The surface we are looking at runs from a short, acidic helix near the target's N-terminus, across some exposed strand residues, to a loop and a second helix. The target is a putative sugar diacid recognition domain-containing protein from Bacillales, possibly just one domain of it, and the binder is an antibody Fv. Every structure and outcome here is a prediction, and no binding measurements are involved.

The target sequence is MHITEELAYPIIEKLKTIVHYNINIMNESGVIVASTDSTRINQVHEGALYVLKQKSSLIIFENDLDKYHGSKEGINLPIEFMGEIIGVVGVTGSPWNWISL

The starting design is VH: DVQLQESGPSLVKPSQTLSLTCSVTGDTDSIDFLSWIRKFPGNRLEYMGYVSRLGRTGYNPSLKSRISITRDTSKNQYYLDLNSVTTEDTATYYCANGALDYWGQGTLVTVSA VL: DIVLTQSPATLSVTPGNSVSLSCRASQSISSSLHWYQQKSHESPRLLIKAASTLESGIPSRFSGSGSGTDFTLSINSVETEDFGMYFCQQQYESPLTFGGGTKLEIK

Co-folded model of the target and the binder:
């Protein structure tokens, strides 16, 4: 199973009710297949490449931007199905805002 | 594996609409985006745009007033329409999946009076 | 638009020797750069994705390196089947763009 646009947009719609930041859904190649910012679609997300390779979440702070030039501050989490990472979900915004809330 | 094949006229007159079809066979569900790319005489490649599984599009701004990319899910076909062509639109046109790892064979379209 | 400048425009090599092809981006594109080979009368073939990841089925004599603005495609021990055009392409920012190409030809 892999993340498709059909699966991704329902996820985005639910997350929009909880967060007011841009949301990206990336497939197993790190390509953004769905986003609240349409200009990001069909671009490679380097933070997603890290999550897919390392099989772990990634939080990107402002001082990390030089390492992840295709990414912005935010949180990137693997999307798992039956023990396999099938994609990545990313929420753009300062991670410190998440901790404060 | 997925196979892509372009089809359409090889000659189009100036001011007309260039219309091409990309037919997809094999693992058609693996396509997240269907892209159109063209190669001009002199080996310059231009990414024209894409259409997604749900019909969302993204177009090269240089073409956005003239280009339309659509799909017919029941036929596994994707379409390129380029309006108001000039001789500068003479190129080989390719369709490719979103990862650009599967390409059609290309079709040469000449725009000439 | 992000401009990709490939150099040299033409590279003549004797089979068995190694070569490096350059692609320079007009701004940082991180690692979002892909390499393609196109032989006469053929469609482009993906060689390297994300700057350094070898595509399945591509011979190991091909390799890619670089990040940011400077990228290199290396071919170790060029074979006669390797002659043709090579293009780089960025997937960092829309519109996606290609380099002008390097022609690899027999010396």
């Amino acid at each position: 199973m892999h993340i498709t646009e059909e699966l991704a947009y329902p996820i985005i719609e639910k997350l929009k009710t909880i967060v007011h930041y841009n949301i990206n859904i990336m497939n197993e190649s790190g390509v953004i297949v769905a986003s609240t910012d349409s200009t990001r679609i069909n671009q490679v997300h380097e933070g997603a490449l890290y999550v897919l390779k390392q099989k772990s979440s990634l939080i990107i702070f402002e001082n990390d931007l030089d390492k992840y030039h295709g990414s912005k501050e935010g949180i990137n989490l693997p999307i798992e199905f039956m023990g396999e990472i099938i994609g990545v979900v990313g929420v753009t915004g300062s991670p410190w805002n998440w901790i404060s809330l | 594996d997925v196979q892509l094949q372009e089809s359409g006229p090889s000659l189009v007159k100036p001011s007309q609409t260039l219309s091409l079809t990309c037919s997809v066979t094999g693992d058609t569900d693996s396509i997240d985006f269907l892209s159109w790319i063209r190669k001009f005489p002199g080996n310059r490649l231009e990414y024209m745009g894409y259409v997604s599984r749900l019909g969302r599009t993204g177009y090269n701004p240089s073409l956005k007033s003239r280009i339309s990319i659509t799909r017919d899910t029941s036929k596994n076909q994707y379409y390129l329409d380029l309006n108001s062509v000039t001789t500068e639109d003479t190129a080989t046109y390719y369709c490719a999946n979103g990862a650009l790892d599967y390409w059609g064979q290309g079709t040469l379209v000449t725009v000439s009076a | 638009d992000i401009v990709l400048t490939q150099s040299p425009a033409t590279l003549s090599v004797t089979p068995g020797n190694s070569v490096s092809l350059s692609c320079r981006a007009s701004q940082s594109i991180s690692s979002s750069l892909h390499w393609y080979q196109q032989k006469s009368h053929e469609s482009p073939r993906l060689l390297i994705k994300a700057a350094s990841t070898l595509e399945s089925g591509i011979p190991s004599r091909f390799s890619g390196s670089g990040s940011g603005t400077d990228f290199t495609l290396s071919i170790n021990s060029v074979e006669t089947e390797d002659f043709g055009m090579y293009f780089c392409q960025q997937q960092y920012e829309s519109p996606l763009t290609f380099g002008g190409g390097t022609k690899l030809e027999i010396k």

Heavy-chain residues carry the prefix H:, light-chain residues L:, and target residues none. Numbering is sequential along each chain, not by an antibody scheme. At the outset, CDR-H2 meets E5, E6 and Y9, CDR-H1 lies over V33, I41 and N42, and the light chain covers N42 through G70 in patches. Each variant is built on the best design so far, which we call the reference.

We begin with L:S30→G in CDR-L1, where the serine hydrogen-bonds to E46 and rests against H69. Following this swap, the binder is predicted to bind more tightly, and it becomes the reference. The glycine only grazes those residues, but the neighbouring L:S31 and L:S32 now hydrogen-bond to E46. Perhaps removing the side chain lets the loop settle around the glutamate.

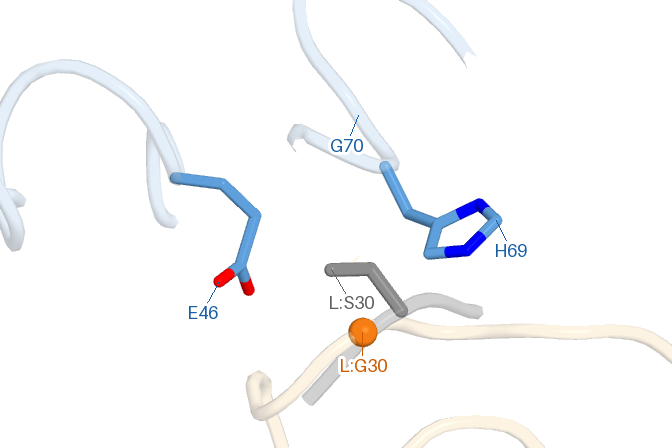
L:S30→G beside target E46, H69 and G70, with the old side chain in gray, the new one in orange and the target's residues in blue. These views use one predicted model apiece and draw its polar contacts as dashes; the description keeps to bonds found in a majority of the models.

Next come L:S31→N, L:S32→N and L:S94→G. The first two serines bond to E46, L:S32 also leans on V44, and L:S94 brushes T39, I41 and Q43. It seems from the prediction that this variant binds far less strongly, so the reference stays. Neither asparagine bonds to E46, although L:N32 finds the V44 backbone, and L:Q91 loses a bond to N42. Longer amides may fit poorly here, though the glycine could share the blame.

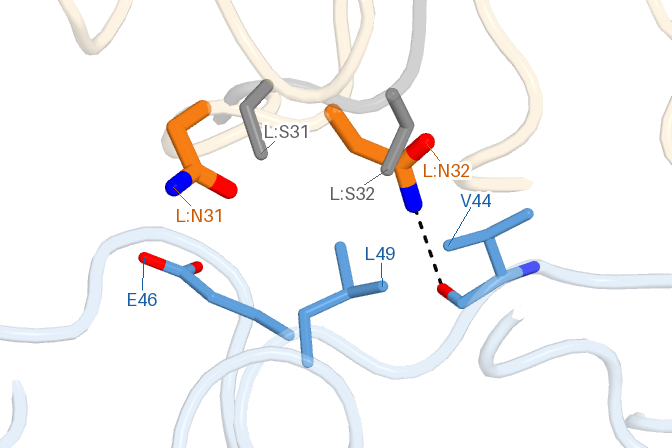
L:S31→N and L:S32→N near target V44, E46 and L49.

Now take H:D32→N alone, in CDR-H1. In the reference, this aspartate only skims T4, N27 and V33. The binder with this swap is expected to bind less avidly, and we set it aside. Yet the asparagine bonds to the backbone of I3 and E5 and sits against V33. The contacts do not explain the loss.

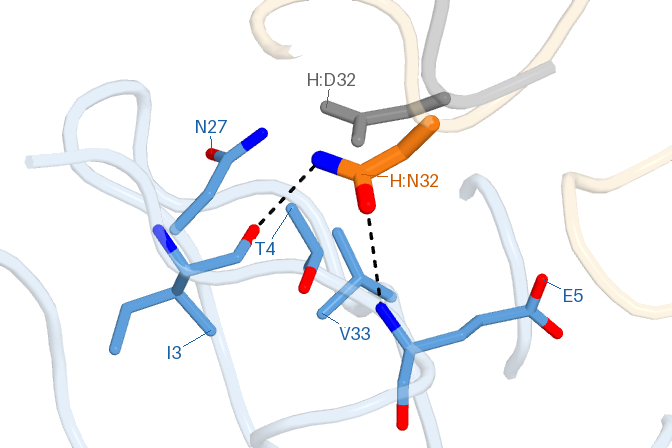
H:D32→N among target I3, T4, E5, N27 and V33.

The same H:D32→N now comes with H:F33→L, H:G98→A and L:S32→I. The phenylalanine covers V33, I41 and N42, the glycine lies near N42, and the serine touches V44 and bonds to E46. This variant's affinity is estimated to be higher than the reference's, so all four swaps carry forward.

H:N32 bonds to N27 and the I3 backbone, H:L33 keeps I41 and N42, and H:A98 edges toward V31. L:I32 gives up hydrogen bonds to lie against V44 and E46, while H:D27 and H:S30 pick up the target's H2. A better fit of aliphatic side chains is plausible, but no single swap can take the credit.

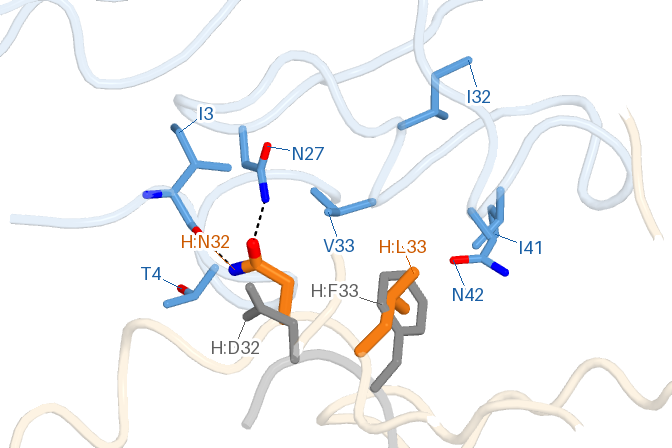
H:D32→N and H:F33→L with target I3, T4, N27, I32, V33, I41 and N42.

Consider H:D27→G, H:S52→K, L:H34→W and L:Y92→I. The outgoing aspartate bonds to H2 and the serine to E5, while the histidine grazes V44 and the tyrosine rests on G70. So here's the deal: this variant is predicted to bind much worse, and we drop it. No reliable bound arrangement emerges, so there are no new contacts to read. Lysine might seem a natural partner for E5, but it or the tryptophan may simply be too large.

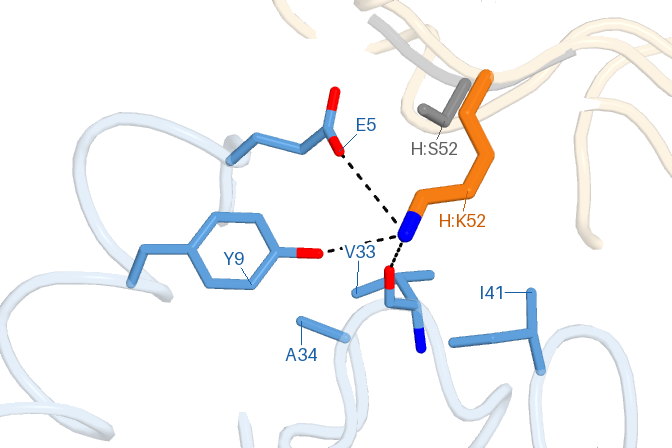
H:S52→K with target E5, Y9, V33, A34 and I41.

Then we have H:S52→P, H:L54→A, L:Y92→K and L:L96→I. H:S52 and the backbone of H:L54 both bond to E5, and that leucine lies against E5 and E6. L:Y92 touches G70, and L:L96 is just within reach of N42. Following these swaps, predicted binding is far weaker, and the reference holds. Again the binder cannot be placed with confidence. Proline cannot donate a hydrogen bond and alanine covers little surface, so the hold on E5 may suffer, though the light-chain swaps could matter too.

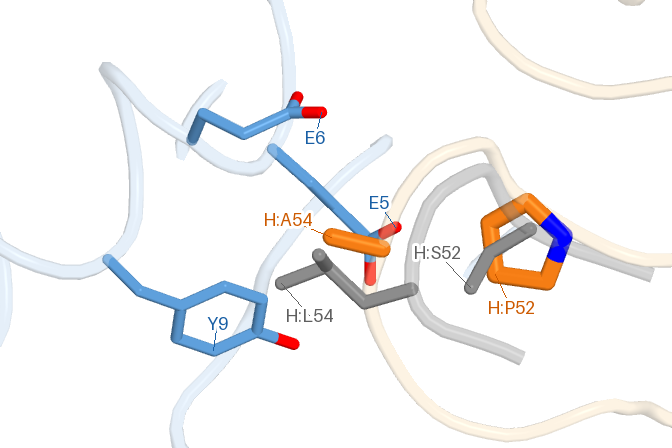
H:L54→A and H:S52→P near target E5, E6 and Y9, with the variant laid onto the earlier design's pose.

Our next variant combines H:T28→I, H:L33→A, H:A98→G and L:I32→S. The threonine has no lasting contact, the leucine covers I41 and N42, the alanine skims N27, V31 and N42, and the isoleucine meets V44 and E46. In the model, it seems to bind far less strongly than the reference, and is discarded. H:A33 loses I41, L:S32 keeps only V44, and H:N32 trades its bonds to I3 and N27 for one to the E5 backbone. Shrinking three side chains together probably leaves the interface underfilled.

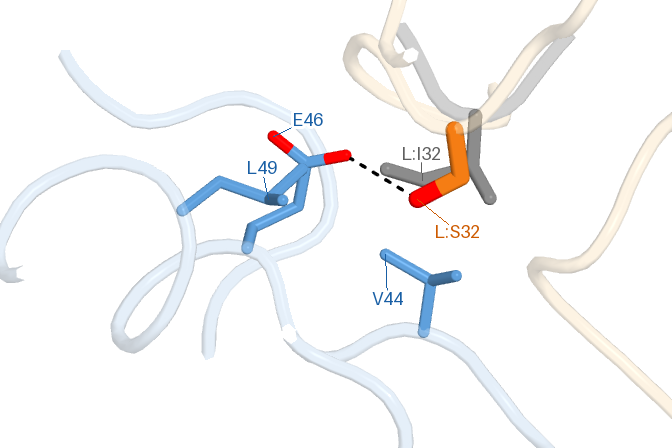
L:I32→S beside target V44, E46 and L49.

We turn to H:N32→I, H:A99→N, L:G30→N and L:S94→D. H:N32 bonds to I3 and N27, and the others make only glancing contacts: H:A99 with S29 and V31, L:G30 with E46 and H69, and L:S94 around I41. By the prediction, this binder should bind less avidly, so nothing is kept. H:N99 bonds to N27, E28 and S29, and L:N30 to the H69 backbone, while L:D94 stays loosely engaged. H:I32 touches I3 and V33 but cannot make the former side-chain bonds, a loss that may outweigh the additions.

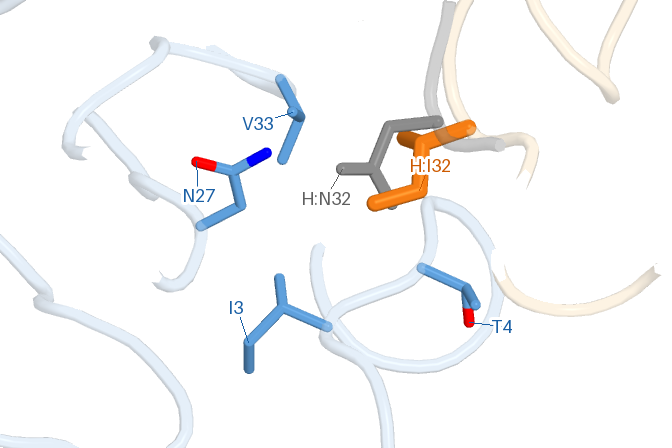
H:N32→I among target I3, T4, N27 and V33.

Now for H:D29→S, L:S31→H and L:Y92→W. The aspartate grazes H2 and T4, the serine bonds to E46, and the tyrosine sits on G70. The estimated affinity is close to that of the reference, which we retain. H:S29 remains peripheral, L:H31 still bonds to E46, and L:W92 spreads over E46, H69 and G70. This edge appears to accept larger rings without rewarding them.

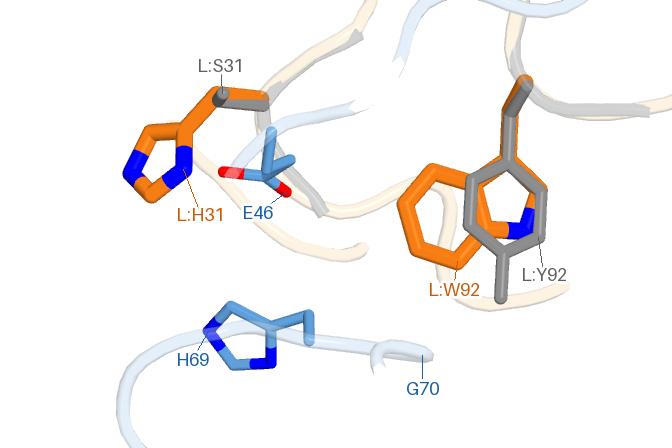
L:Y92→W and L:S31→H with target E46, H69 and G70.

With H:N32→D, we restore the original residue in place of the asparagine that bonds to I3 and N27. The deal here is that predicted binding is about the same, and the reference is unchanged. The aspartate bonds to N27 and H2 and still touches V33, while H:D27 and H:S30 let go of H2. Either polar residue apparently serves in this setting, which suggests that the earlier four-swap gain owes more to the other three.

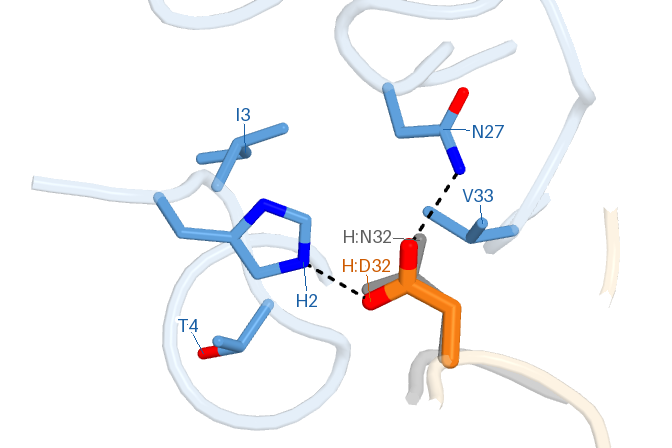
H:N32→D among target H2, I3, T4, N27 and V33.

Take H:L33→F, H:Y50→F, H:R53→N and L:I32→T. The leucine and tyrosine both lie on I41 and N42. The arginine touches T4, bonds to E5 through its backbone and forms a salt bridge with E6, and the isoleucine covers V44 and E46. Following these swaps, the binder is expected to bind far less tightly, and we leave them behind. There is no trustworthy pose to inspect. Losing a positive charge beside the acidic helix is one suspect among four.

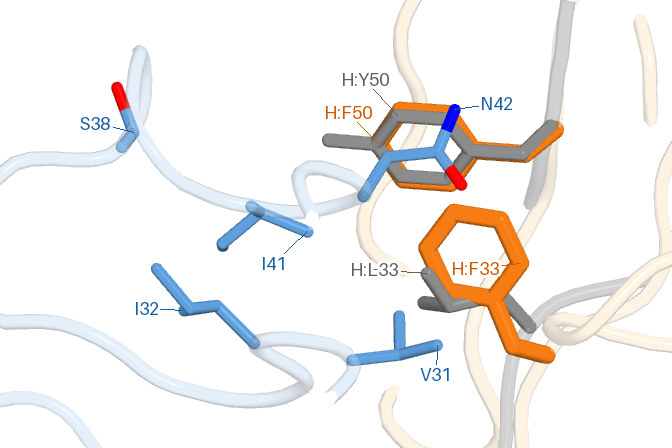
H:L33→F and H:Y50→F near target V31, I32, S38, I41 and N42, with the variant laid onto the earlier design's pose.

L:S31→A removes just a hydroxyl, one that bonds to E46. It seems that this variant's modelled binding is about as strong as the reference's, so we keep the serine. The alanine hardly reaches E46. That bond is probably worth little, as is common where water can take its place.

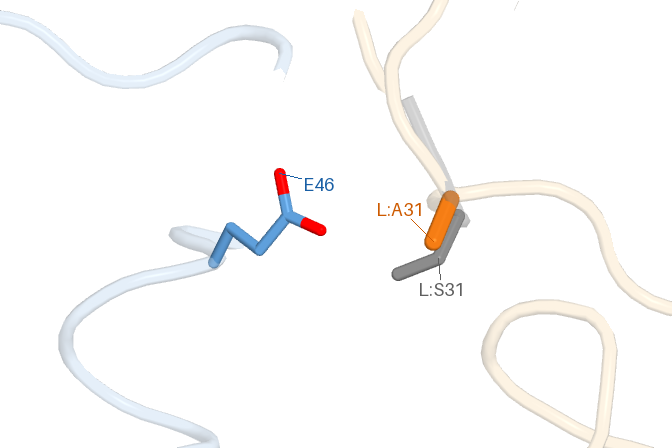
L:S31→A beside target E46.

Next are H:D29→L, H:D101→N and L:S94→N. H:D29 skims H2 and T4, H:D101 has no persistent contact, and L:S94 brushes T39, I41 and Q43. This binder is predicted to bind more avidly, and it becomes the reference. The heavy-chain swaps add no contacts of their own, but L:N94 bonds to N42 and to the backbone of T39 and I41. An amide, both donor and acceptor, suits such a loop and is the likeliest contributor. Still, shedding two negative charges may also help against an acidic target.

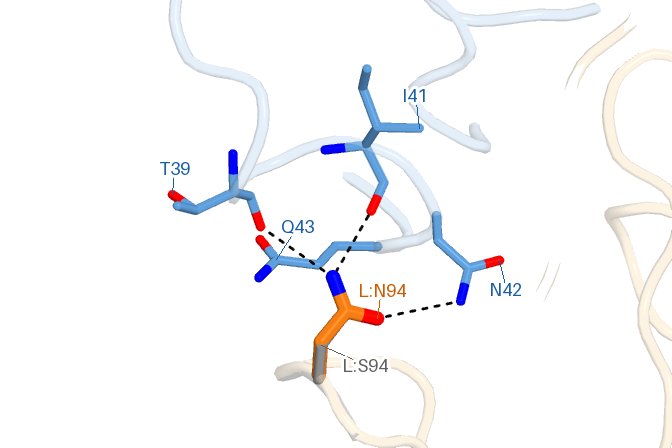
L:S94→N with target T39, I41, N42 and Q43.

On that background come H:D27→N, H:L33→F and L:G30→R. The aspartate bonds to and rests on H2, the leucine covers I41 and N42, and the glycine just reaches E46 and H69. Affinity is estimated to be lower, so the reference stands. H:N27 keeps the bond to H2, H:F33 adds V33, and L:R30 reaches E46 and the G70 backbone. However, H:A98 comes off V31 and L:Y92 off G70, so the larger side chains may be displacing their neighbours.

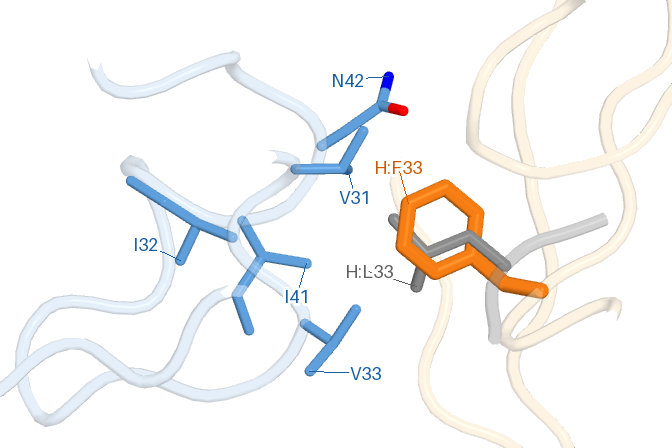
H:L33→F with target V31, I32, V33, I41 and N42.

H:A98→Y changes a CDR-H3 alanine that, in this reference, nestles against V31. Here's the deal with this variant: it is computed to bind worse, and we keep the alanine. The tyrosine lies across N27, S29 and V31 and bonds to S29, but L:N94 loses its bond to N42 and H:D27 loosens on H2. The ring may gain its local contacts by shifting the whole binder.

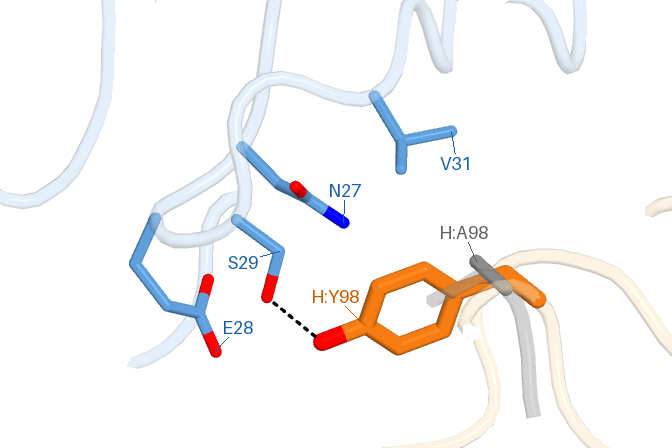
H:A98→Y with target N27, E28, S29 and V31.

The best design overall is therefore the one that adds H:D29→L, H:D101→N and L:S94→N to the earlier L:S30→G, H:D32→N, H:F33→L, H:G98→A and L:S32→I. It is predicted to bind far better than the start, through a confidently modelled interface.

Its sequence is VH: DVQLQESGPSLVKPSQTLSLTCSVTGDTLSINLLSWIRKFPGNRLEYMGYVSRLGRTGYNPSLKSRISITRDTSKNQYYLDLNSVTTEDTATYYCANAALNYWGQGTLVTVSA VL: DIVLTQSPATLSVTPGNSVSLSCRASQSIGSILHWYQQKSHESPRLLIKAASTLESGIPSRFSGSGSGTDFTLSINSVETEDFGMYFCQQQYENPLTFGGGTKLEIK

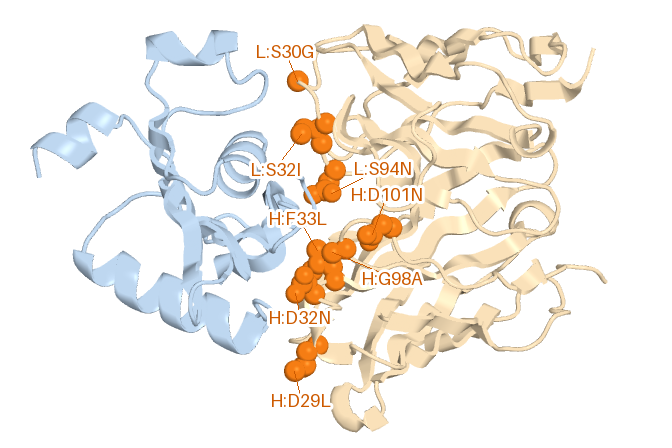
The whole final complex, with the target in pale blue, the binder in pale orange and side chains that differ from the start as orange spheres.

So what does this target want? At E5 and E6, the predictions favor keeping the small hydroxyl of H:S52, the cover of H:L54 and the positive charges of H:R53 and H:R56. Around I41 and N42, they favor leucine at H:33 beside H:Y47 and H:Y50, with L:Q91 and an asparagine at L:94 bonding to the loop. They favor isoleucine at L:32 against V44, and asparagine or aspartate at H:32 facing N27. Many of these preferences come from grouped swaps and remain tentative.

Single swaps give firmer guidance: glycine over serine at L:30, alanine over tyrosine at H:98, and little need for the hydroxyl at L:31. The predictions argue against stripping down the central aliphatic side chains, against disturbing CDR-H2, and against adding bulk merely to collect more contacts.